# Nanobody recognition of a Paracholeplasma GDSL lipolytic protein

The target was a G-D-S-L family lipolytic protein from Paracholeplasma, or possibly one domain of it.

Target sequence: MKIVCQGDSITDCNRFHTDQPLGDGYVYLLQQERKNDTIINRGISGNRIPELFERWQKDTIEEKPDLLFILVGINEIWHKYKHNKPMTTKEYQANYERLIIETKKDLPNVKICLLEPFVFPIGHYEPQWMPDLLEEQKNVYELSFKYHTGFIPLQKIFDEALIHHTMVELLPDGVHPSLEGHKVIKEAIVEYLTLINFETPLK

Starting nanobody, numbered sequentially along its chain: QVQLQESGGGLVQPGGSLRLSCAASGSISLIIAMGWYRQPPGKQREWVATITYQDDKVYADSVKGRFAISRDNAKNTVYLQMNDLKPEDTAVYYCNADLGVVESWGQGTQVTVSS

Modelled complex:
Amino acid sequence: MKIVCQGDSITDCNRFHTDQPLGDGYVYLLQQERKNDTIINRGISGNRIPELFERWQKDTIEEKPDLLFILVGINEIWHKYKHNKPMTTKEYQANYERLIIETKKDLPNVKICLLEPFVFPIGHYEPQWMPDLLEEQKNVYELSFKYHTGFIPLQKIFDEALIHHTMVELLPDGVHPSLEGHKVIKEAIVEYLTLINFETPLK
Amino acid sequence: QVQLQESGGGLVQPGGSLRLSCAASGSISLIIAMGWYRQPPGKQREWVATITYQDDKVYADSVKGRFAISRDNAKNTVYLQMNDLKPEDTAVYYCNADLGVVESWGQGTQVTVSS
């Protein structure tokens, strides 16, 4: 199976700084777990959906993945409030919907799984992010339902991981995972792959 | 895998109340929504109510104002409070868990509303 992981800095995770094209985060950990699959990292730090569109053909469509994971949305919020780059949650939803439609048009047999944007209220977090974050999370879930994609509820999963970890242990700056935070993402993906391959047919 | 176990069905008079429970186990971290469906005698299964992990609740028109769905995350259990029950509510009630591309069903619990 050929798997592309798309997104921003959380997916990028040093893939350009090291001699490791998978980076040193959840994409790398996923390849270690899935030795018979080809895992490709296409995350770029700072990307929002418009930046994904600019490179989508080369970085995603031409790879012809069997399965595509997308994790994007925190930068729409972060850049809005910290860098004054306005983006409404309606624009985020519309951009994401268009990305899904174009992907299905160009790759009619691809499986897509949307990963929920997440945050902890520490570090870079600002209280004014919360309404936008909740709306983005709702938008991603609704798109997954509308277009029959997978969905991994990462905010729920990270919140549940607090039973055994602290916020700083998982997301030291509130946004970017530690190694332990990346393991949480990797385990969620591995569990999802088990469900679609072994347990029940697709809807 | 997600396993679902319903409970709380039974016989009740018209105007009465019942509370259904659905306990989830297995791959519960990936559940994005849970809900209730029902199959009346001789009819097709129909949707009743849904609750998402974000606590969004949606109801079929036939049960709005009479039924309430809720969740206890500590117990991984979803409830359906059924009030002002009518003979038309007689059905096997099924719990459903939505994991996106796949879903799981319980075995069902019988609800009978009889005068």
């Amino acid at each position: 199976m050929k798997i592309v992981c798309q997104g921003d800095s959380i997916t990028d995770c040093n893939r350009f700084h090291t001699d490791q094209p998978l980076g040193d985060g959840y994409v790398y950990l996923l390849q270690q777990e899935r030795k018979n699959d080809t895992i490709i990292n296409r995350g770029i730090s700072g990307n929002r959906i418009p930046e994904l569109f600019e490179r989508w053909q080369k970085d995603t469509i031409e790879e012809k993945p069997d399965l595509l994971f997308i994790l994007v949305g925190i930068n729409e919020i972060w850049h809005k409030y910290k860098h004054n780059k306005p983006m409404t949650t309606k624009e985020y939803q519309a951009n994401y919907e268009r990305l899904i439609i174009e992907t299905k048009k160009d790759l009619p047999n691809v499986k897509i799984c949307l990963l929920e944007p997440f945050v902890f209220p520490i570090g870079h977090y600002e209280p004014q992010w919360m309404p936008d974050l909740l709306e983005e999370q709702k938008n991603v879930y609704e798109l997954s339902f509308k277009y029959h994609t997978g969905f991994i509820p990462l905010q729920k999963i990270f919140d549940e991981a607090l039973i055994h970890h602290t916020m700083v242990e998982l997301l030291p700056d509130g946004v970017h995972p530690s190694l332990e935070g990346h393991k949480v993402i990797k385990e969620a993906i591995v569990e999802y792959l088990t469900l679609i391959n072994f347990e029940t047919p697709l809807k | 895998q997600v396993q679902l176990q319903e409970s709380g069905g039974g016989l009740v008079q018209p105007g009465g109340s019942l509370r259904l429970s659905c306990a989830a186990s297995g791959s519960i971290s990936l559940i994005i929504a849970m809900g209730w469906y029902r199959q009346p005698p001789g009819k097709q299964r129909e949707w009743v109510a849904t609750i998402t992990y974000q606590d969004d609740k949606v109801y079929a028109d036939s049960v709005k104002g009479r039924f309430a769905i809720s969740r206890d995350n500590a117990k991984n259990t979803v409830y359906l409070q059924m009030n002002d029950l009518k003979p038309e509510d007689t059905a096997v009630y099924y719990c459903n868990a939505d994991l996106g591309v796949v879903e799981s069903w319980g075995q069902g619990t019988q609800v009978t509303v009889s005068s």

None of these binders was made or assayed, so every structure and binding effect described here is a prediction.

## The CDR2 and CDR3 contacts

The first step combined Q54D and V101S. The binder's Gln54, in CDR2, grazed the target's Glu116, Leu134, Gln137 and Lys138, while Val101, in CDR3, rested against Thr149, Tyr192 and Leu202. In terms of predicted binding, the pair was a step backward from the starting design, which remained the parent. No reliable bound arrangement emerged. Serine may have given up useful nonpolar contact, or aspartate may have been repelled by Glu116, but the two effects could not be separated.

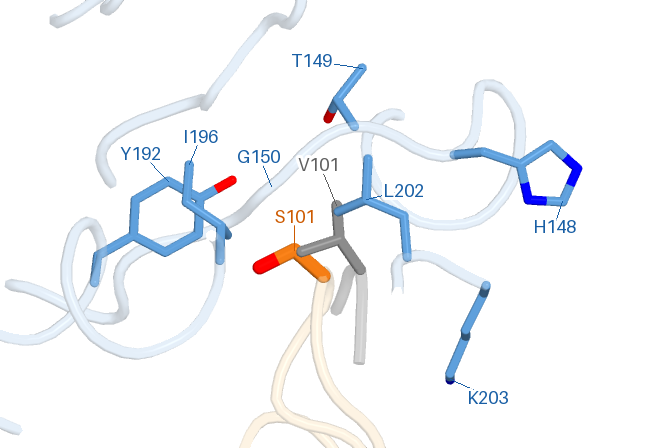
V101S laid onto the parent's pose near the target's Thr149, Tyr192 and Leu202, with the old side chain gray, the new one orange and target residues blue. Throughout, dashed lines are the polar contacts of just the one model drawn; the text counts only contacts that most of the models share.

## CDR1 and the Lys156 region

The next step paired L30I with Y53R. The binder's Leu30, in CDR1, lay against the target's Glu191, Tyr192 and Leu195. Tyr53, in CDR2, hydrogen-bonded to Glu116 and packed against that residue, Phe151, Pro153 and Lys156. If both mutations were made, binding would probably be severely compromised. The variant could not be placed on the target with confidence and was dropped. Either the shifted branch of isoleucine or the loss of the aromatic ring could have disturbed the packing.

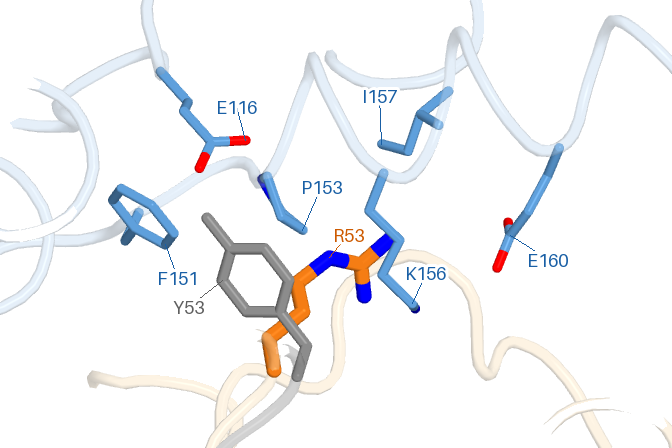
Y53R laid onto the parent's pose near the target's Glu116, Phe151, Pro153 and Lys156.

I31R altered a CDR1 residue that made a backbone hydrogen bond with the target's Lys156. In this variant, the modelled interaction was weakened, and its position on the target was uncertain. Arginine could in principle make the same backbone bond, so the cause may have been its positive charge near the lysine or a change in the loop's shape. Ile31 was kept.

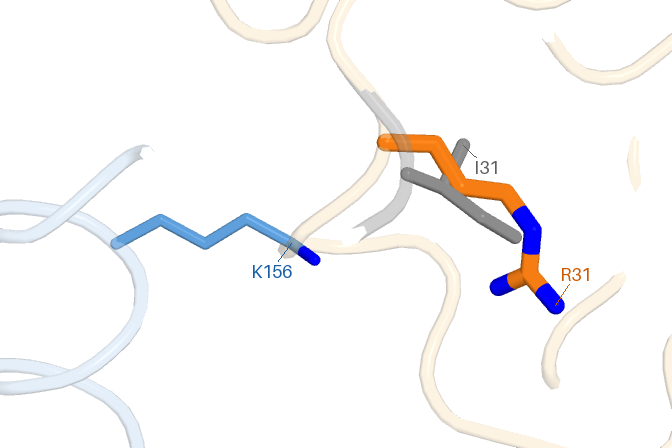
I31R laid onto the parent's pose beside the target's Lys156.

Y53F removed only the hydroxyl from the binder's tyrosine, the hydrogen-bond partner of the target's Glu116. For predicted binding, this was a step backward from the parent, with no dependable pose. Phenylalanine retained a ring suited to Phe151 and Pro153 but could not donate a side-chain hydrogen bond, suggesting that the hydroxyl mattered in its own right.

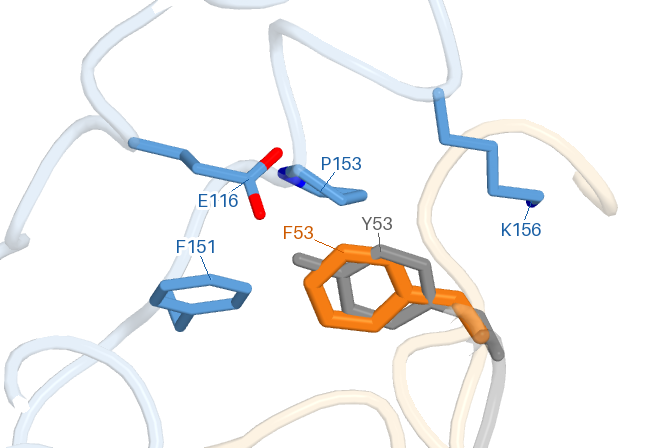
Y53F with the target's Glu116, Phe151, Pro153 and Lys156.

Y53R was then tried alone, replacing both the ring that met the target's Phe151 and Pro153 and the hydroxyl that met Glu116. If it were made, binding would probably be badly compromised. Again no binding mode was convincing. Although arginine can pair with glutamate, its flexible, charged chain was probably a poor substitute for a flat ring beside Lys156. This mutation was enough to explain the earlier double mutant, leaving the effect of L30I unknown.

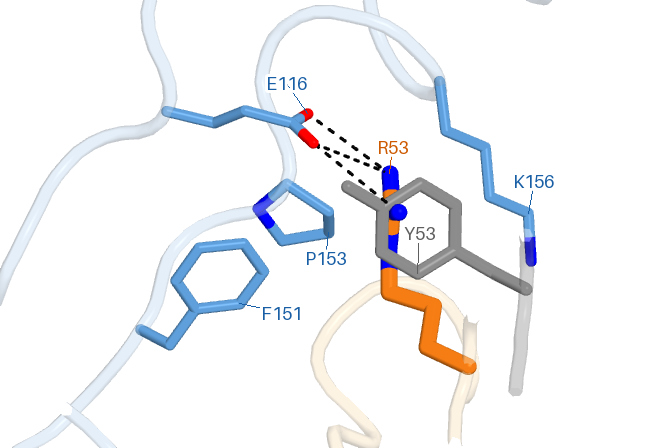
Y53R with the target's Glu116, Phe151, Pro153 and Lys156.

S29H enlarged a CDR1 residue that hydrogen-bonded to the target's Glu160 and made a backbone hydrogen bond with Lys156. In the S29H variant, the predicted interaction was essentially preserved. Histidine made both bonds, so the position appeared to accept polar side chains of quite different sizes. With no clear gain, the parent kept serine.

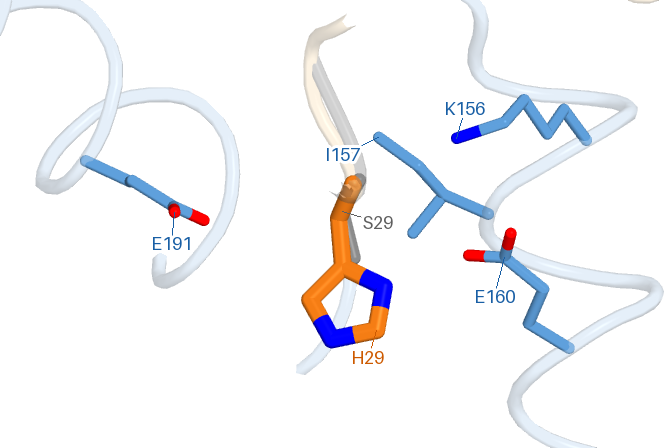
S29H near the target's Lys156, Ile157, Glu160 and Glu191.

## The margins of CDR2 and CDR3

D56I replaced a CDR2 aspartate that had no lasting contact with the target. In terms of computed binding, it was a setback relative to the parent, and the bound pose was unresolved. Direct contacts did not explain this. Aspartate may have supported the CDR2 turn or offered longer-range attraction to the target's Lys138, and it was retained.

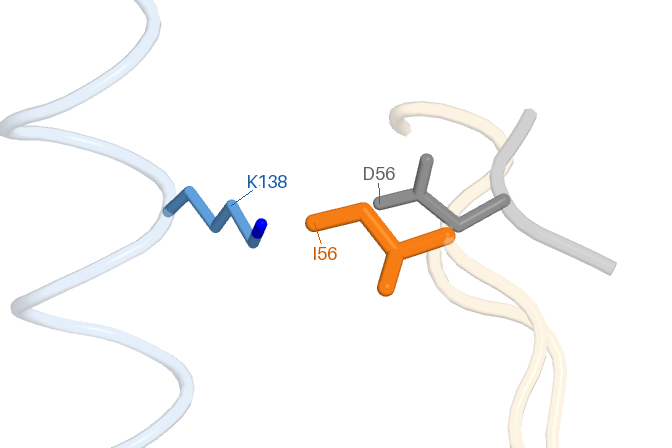
D56I with the target's Lys138.

L99G stripped away a CDR3 side chain that leaned on the target's Leu195. If this mutation were made, binding would probably be compromised. The model settled on no trustworthy complex, and Leu99 stayed. Glycine offered no side chain for hydrophobic contact and may also have loosened the loop.

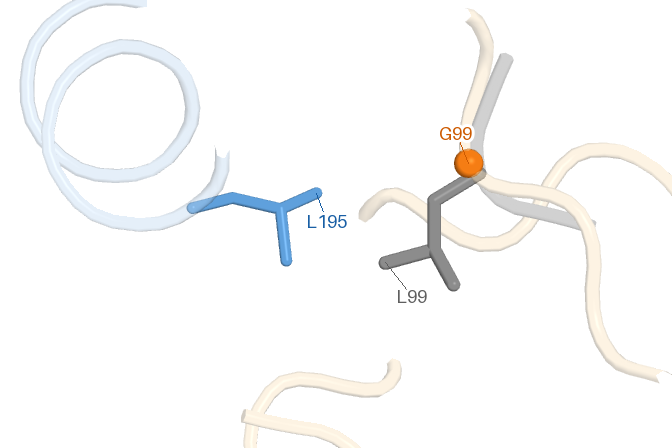
L99G beside the target's Leu195.

## CDR1 and the surface around Phe151

I28V removed one carbon from a CDR1 residue whose only contact was a backbone hydrogen bond with the target's Lys156. In the I28V variant, the predicted interaction was strengthened, and this design became the parent. Valine kept the same bond and added no contact. The interface therefore gave no direct explanation, though the smaller side chain may have helped the loop settle.

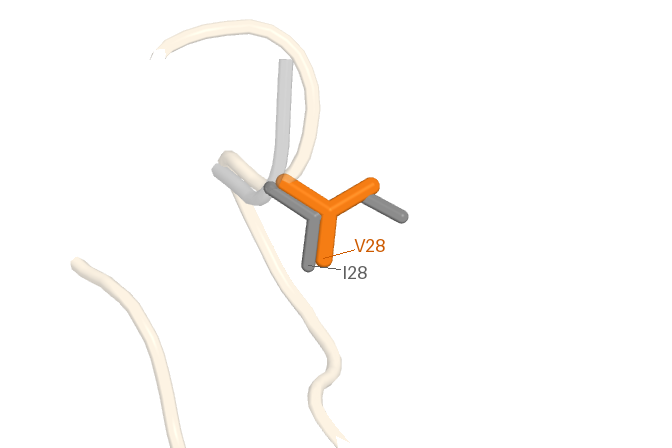
I28V, with no target residue close enough to be drawn.

The following step combined I32F and Y53H. In the new parent, the binder's Ile32 touched the target's Tyr141 and Phe151, while Tyr53 held its usual contacts, including the bond to Glu116. In terms of predicted binding, the pair was a large step backward. It yielded no credible pose and was discarded. Phenylalanine may have crowded the site, and histidine may have been too short to reach Glu116, but neither was tested alone.

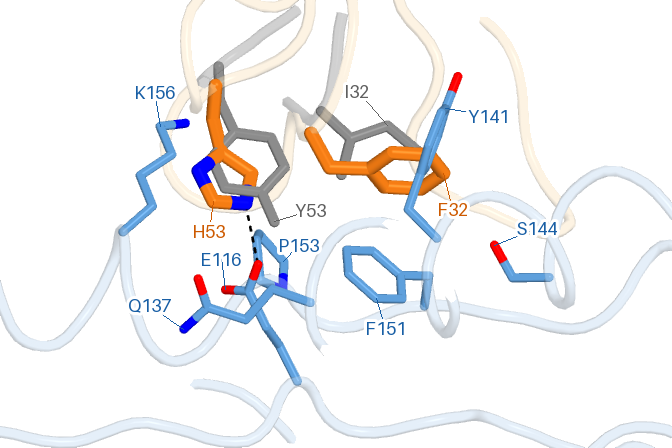
I32F and Y53H near the target's Glu116, Tyr141, Phe151, Pro153 and Lys156.

S27A and I32L then changed two CDR1 positions together. The binder's Ser27 packed against and hydrogen-bonded to the target's Glu191, and Ile32 lay on Tyr141 and Phe151. If both mutations were made, binding would probably be greatly improved, and both were carried forward. Ala27 still touched Glu191, without the hydrogen bond, while Leu32 reached Pro153 as well as the two aromatic residues. The binder's Tyr53 also gained contact with Tyr141, and Ile31 recovered its backbone bond with Lys156. Leucine branches farther from the backbone than isoleucine and may have fitted better, although this step alone could not assign the credit.

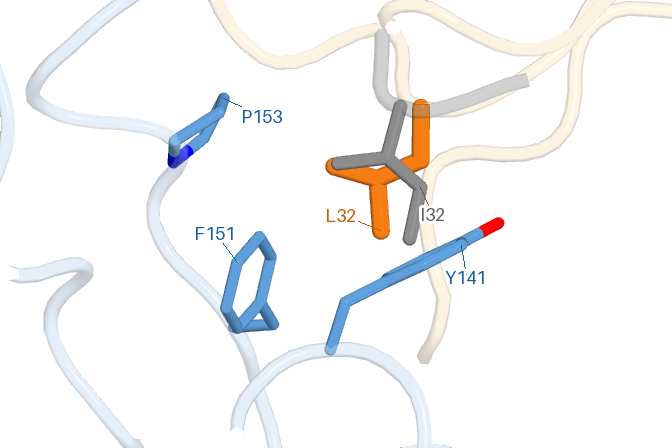
I32L against the target's Tyr141, Phe151 and Pro153.

L32T put a smaller, polar residue where the binder's leucine covered the target's Tyr141, Phe151 and Pro153. In this variant, the computed interaction was weakened, so leucine stayed. Threonine touched the same three residues, and the binder's Leu30 even picked up a contact with Ile152. Touching the same partners was evidently not enough: threonine probably covered less nonpolar surface and brought a hydroxyl into a hydrophobic setting.

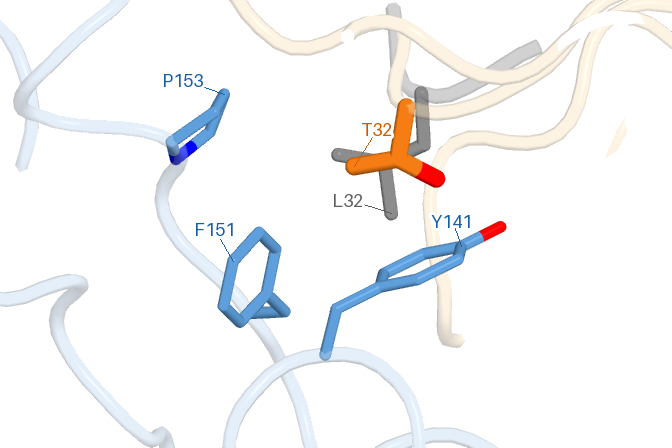
L32T against the target's Tyr141, Phe151 and Pro153.

## The Lys138 helix, Glu191 and Glu116

Q54R lengthened a CDR2 residue that only brushed the target's Glu116, Gln137, Lys138 and Tyr141. For predicted binding, it was an improvement over the parent and was adopted. Arg54 hydrogen-bonded to the backbone of Leu134 and lay along Gln137 and Lys138. Its reach and hydrogen-bond donors probably turned a glancing contact into a settled one, despite the like charge of Lys138.

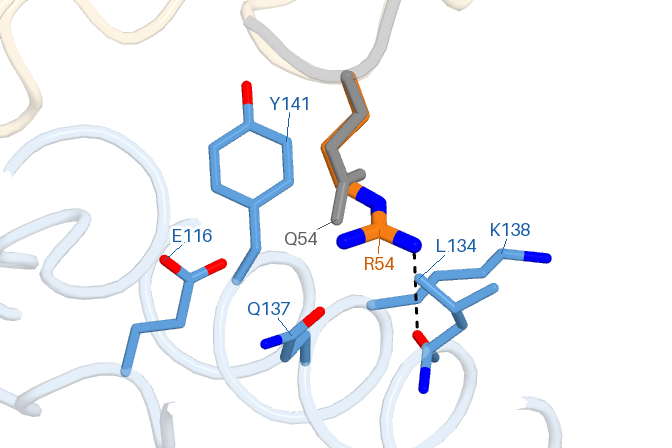
Q54R near the target's Glu116, Leu134, Gln137, Lys138 and Tyr141.

A27S returned the original serine to the CDR1 position where alanine rested on the target's Glu191. If it were made, binding would probably be almost untouched, and the parent kept alanine. Serine restored the hydrogen bond, which perhaps gained little over bonding to water. This indifference pointed to I32L as the main source of the earlier large gain.

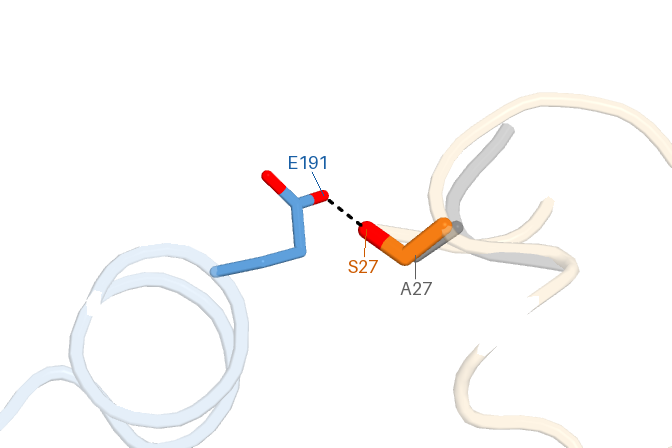
A27S beside the target's Glu191.

Y53I placed a branched aliphatic residue where the binder's tyrosine bonded to the target's Glu116 and also packed against Tyr141, Phe151, Pro153 and Lys156. In the Y53I variant, the predicted interaction was greatly weakened. Isoleucine only skimmed Tyr141, Pro153 and Lys156, and the binder's Arg54 lost its packing against Gln137. Hydrophobicity alone apparently could not replace the ring and its hydroxyl.

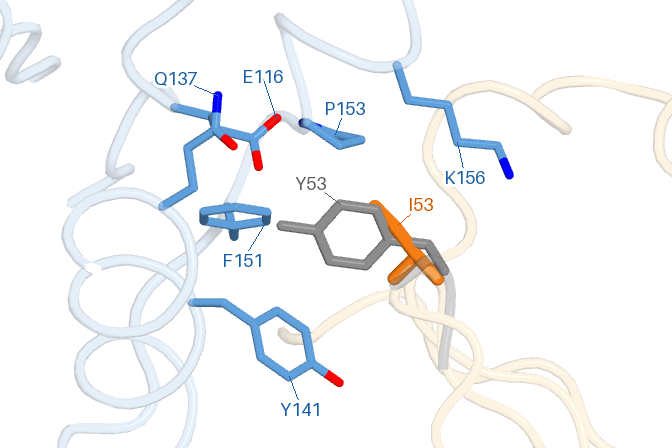
Y53I near the target's Glu116, Tyr141, Phe151, Pro153 and Lys156.

## The whole interface

The best design carried S27A, I28V, I32L and Q54R. It had a confidently modelled interface and was predicted to bind far better than the starting nanobody.

Final sequence: QVQLQESGGGLVQPGGSLRLSCAASGAVSLILAMGWYRQPPGKQREWVATITYRDDKVYADSVKGRFAISRDNAKNTVYLQMNDLKPEDTAVYYCNADLGVVESWGQGTQVTVSS

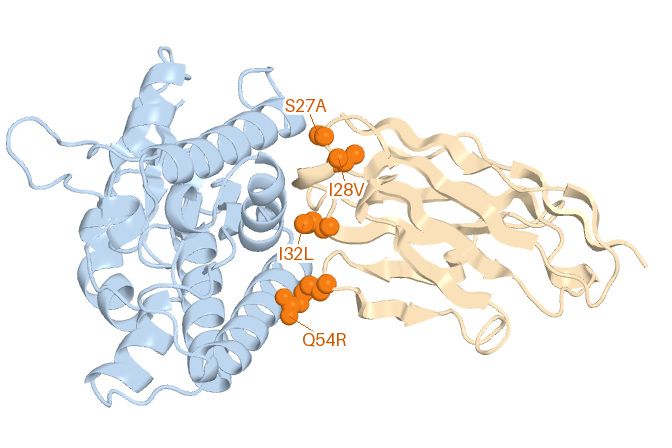
The final complex, with the target pale blue, the binder pale orange and the side chains that differ from the start as orange spheres.

The predictions favored a core of two binder residues on the target's Tyr141, Phe151 and Pro153: leucine at 32, and tyrosine at 53 with its hydroxyl available to Glu116. Beside them, they favored arginine at 54, reaching the backbone of Leu134. CDR1 held Lys156 through backbone hydrogen bonds, with valine preferred at 28 and isoleucine at 31. Position 29 accepted serine or histidine as a partner for Glu160, and position 27 accepted alanine or serine.

Nonpolar side chains at 30, 99 and 101 covered the target's Tyr192 and Leu195, though only Leu99 was tested alone. The predictions argued against replacing Tyr53, and against threonine at 32, arginine at 31, glycine at 99 and isoleucine in place of Asp56, even though that aspartate made no steady contact with the target.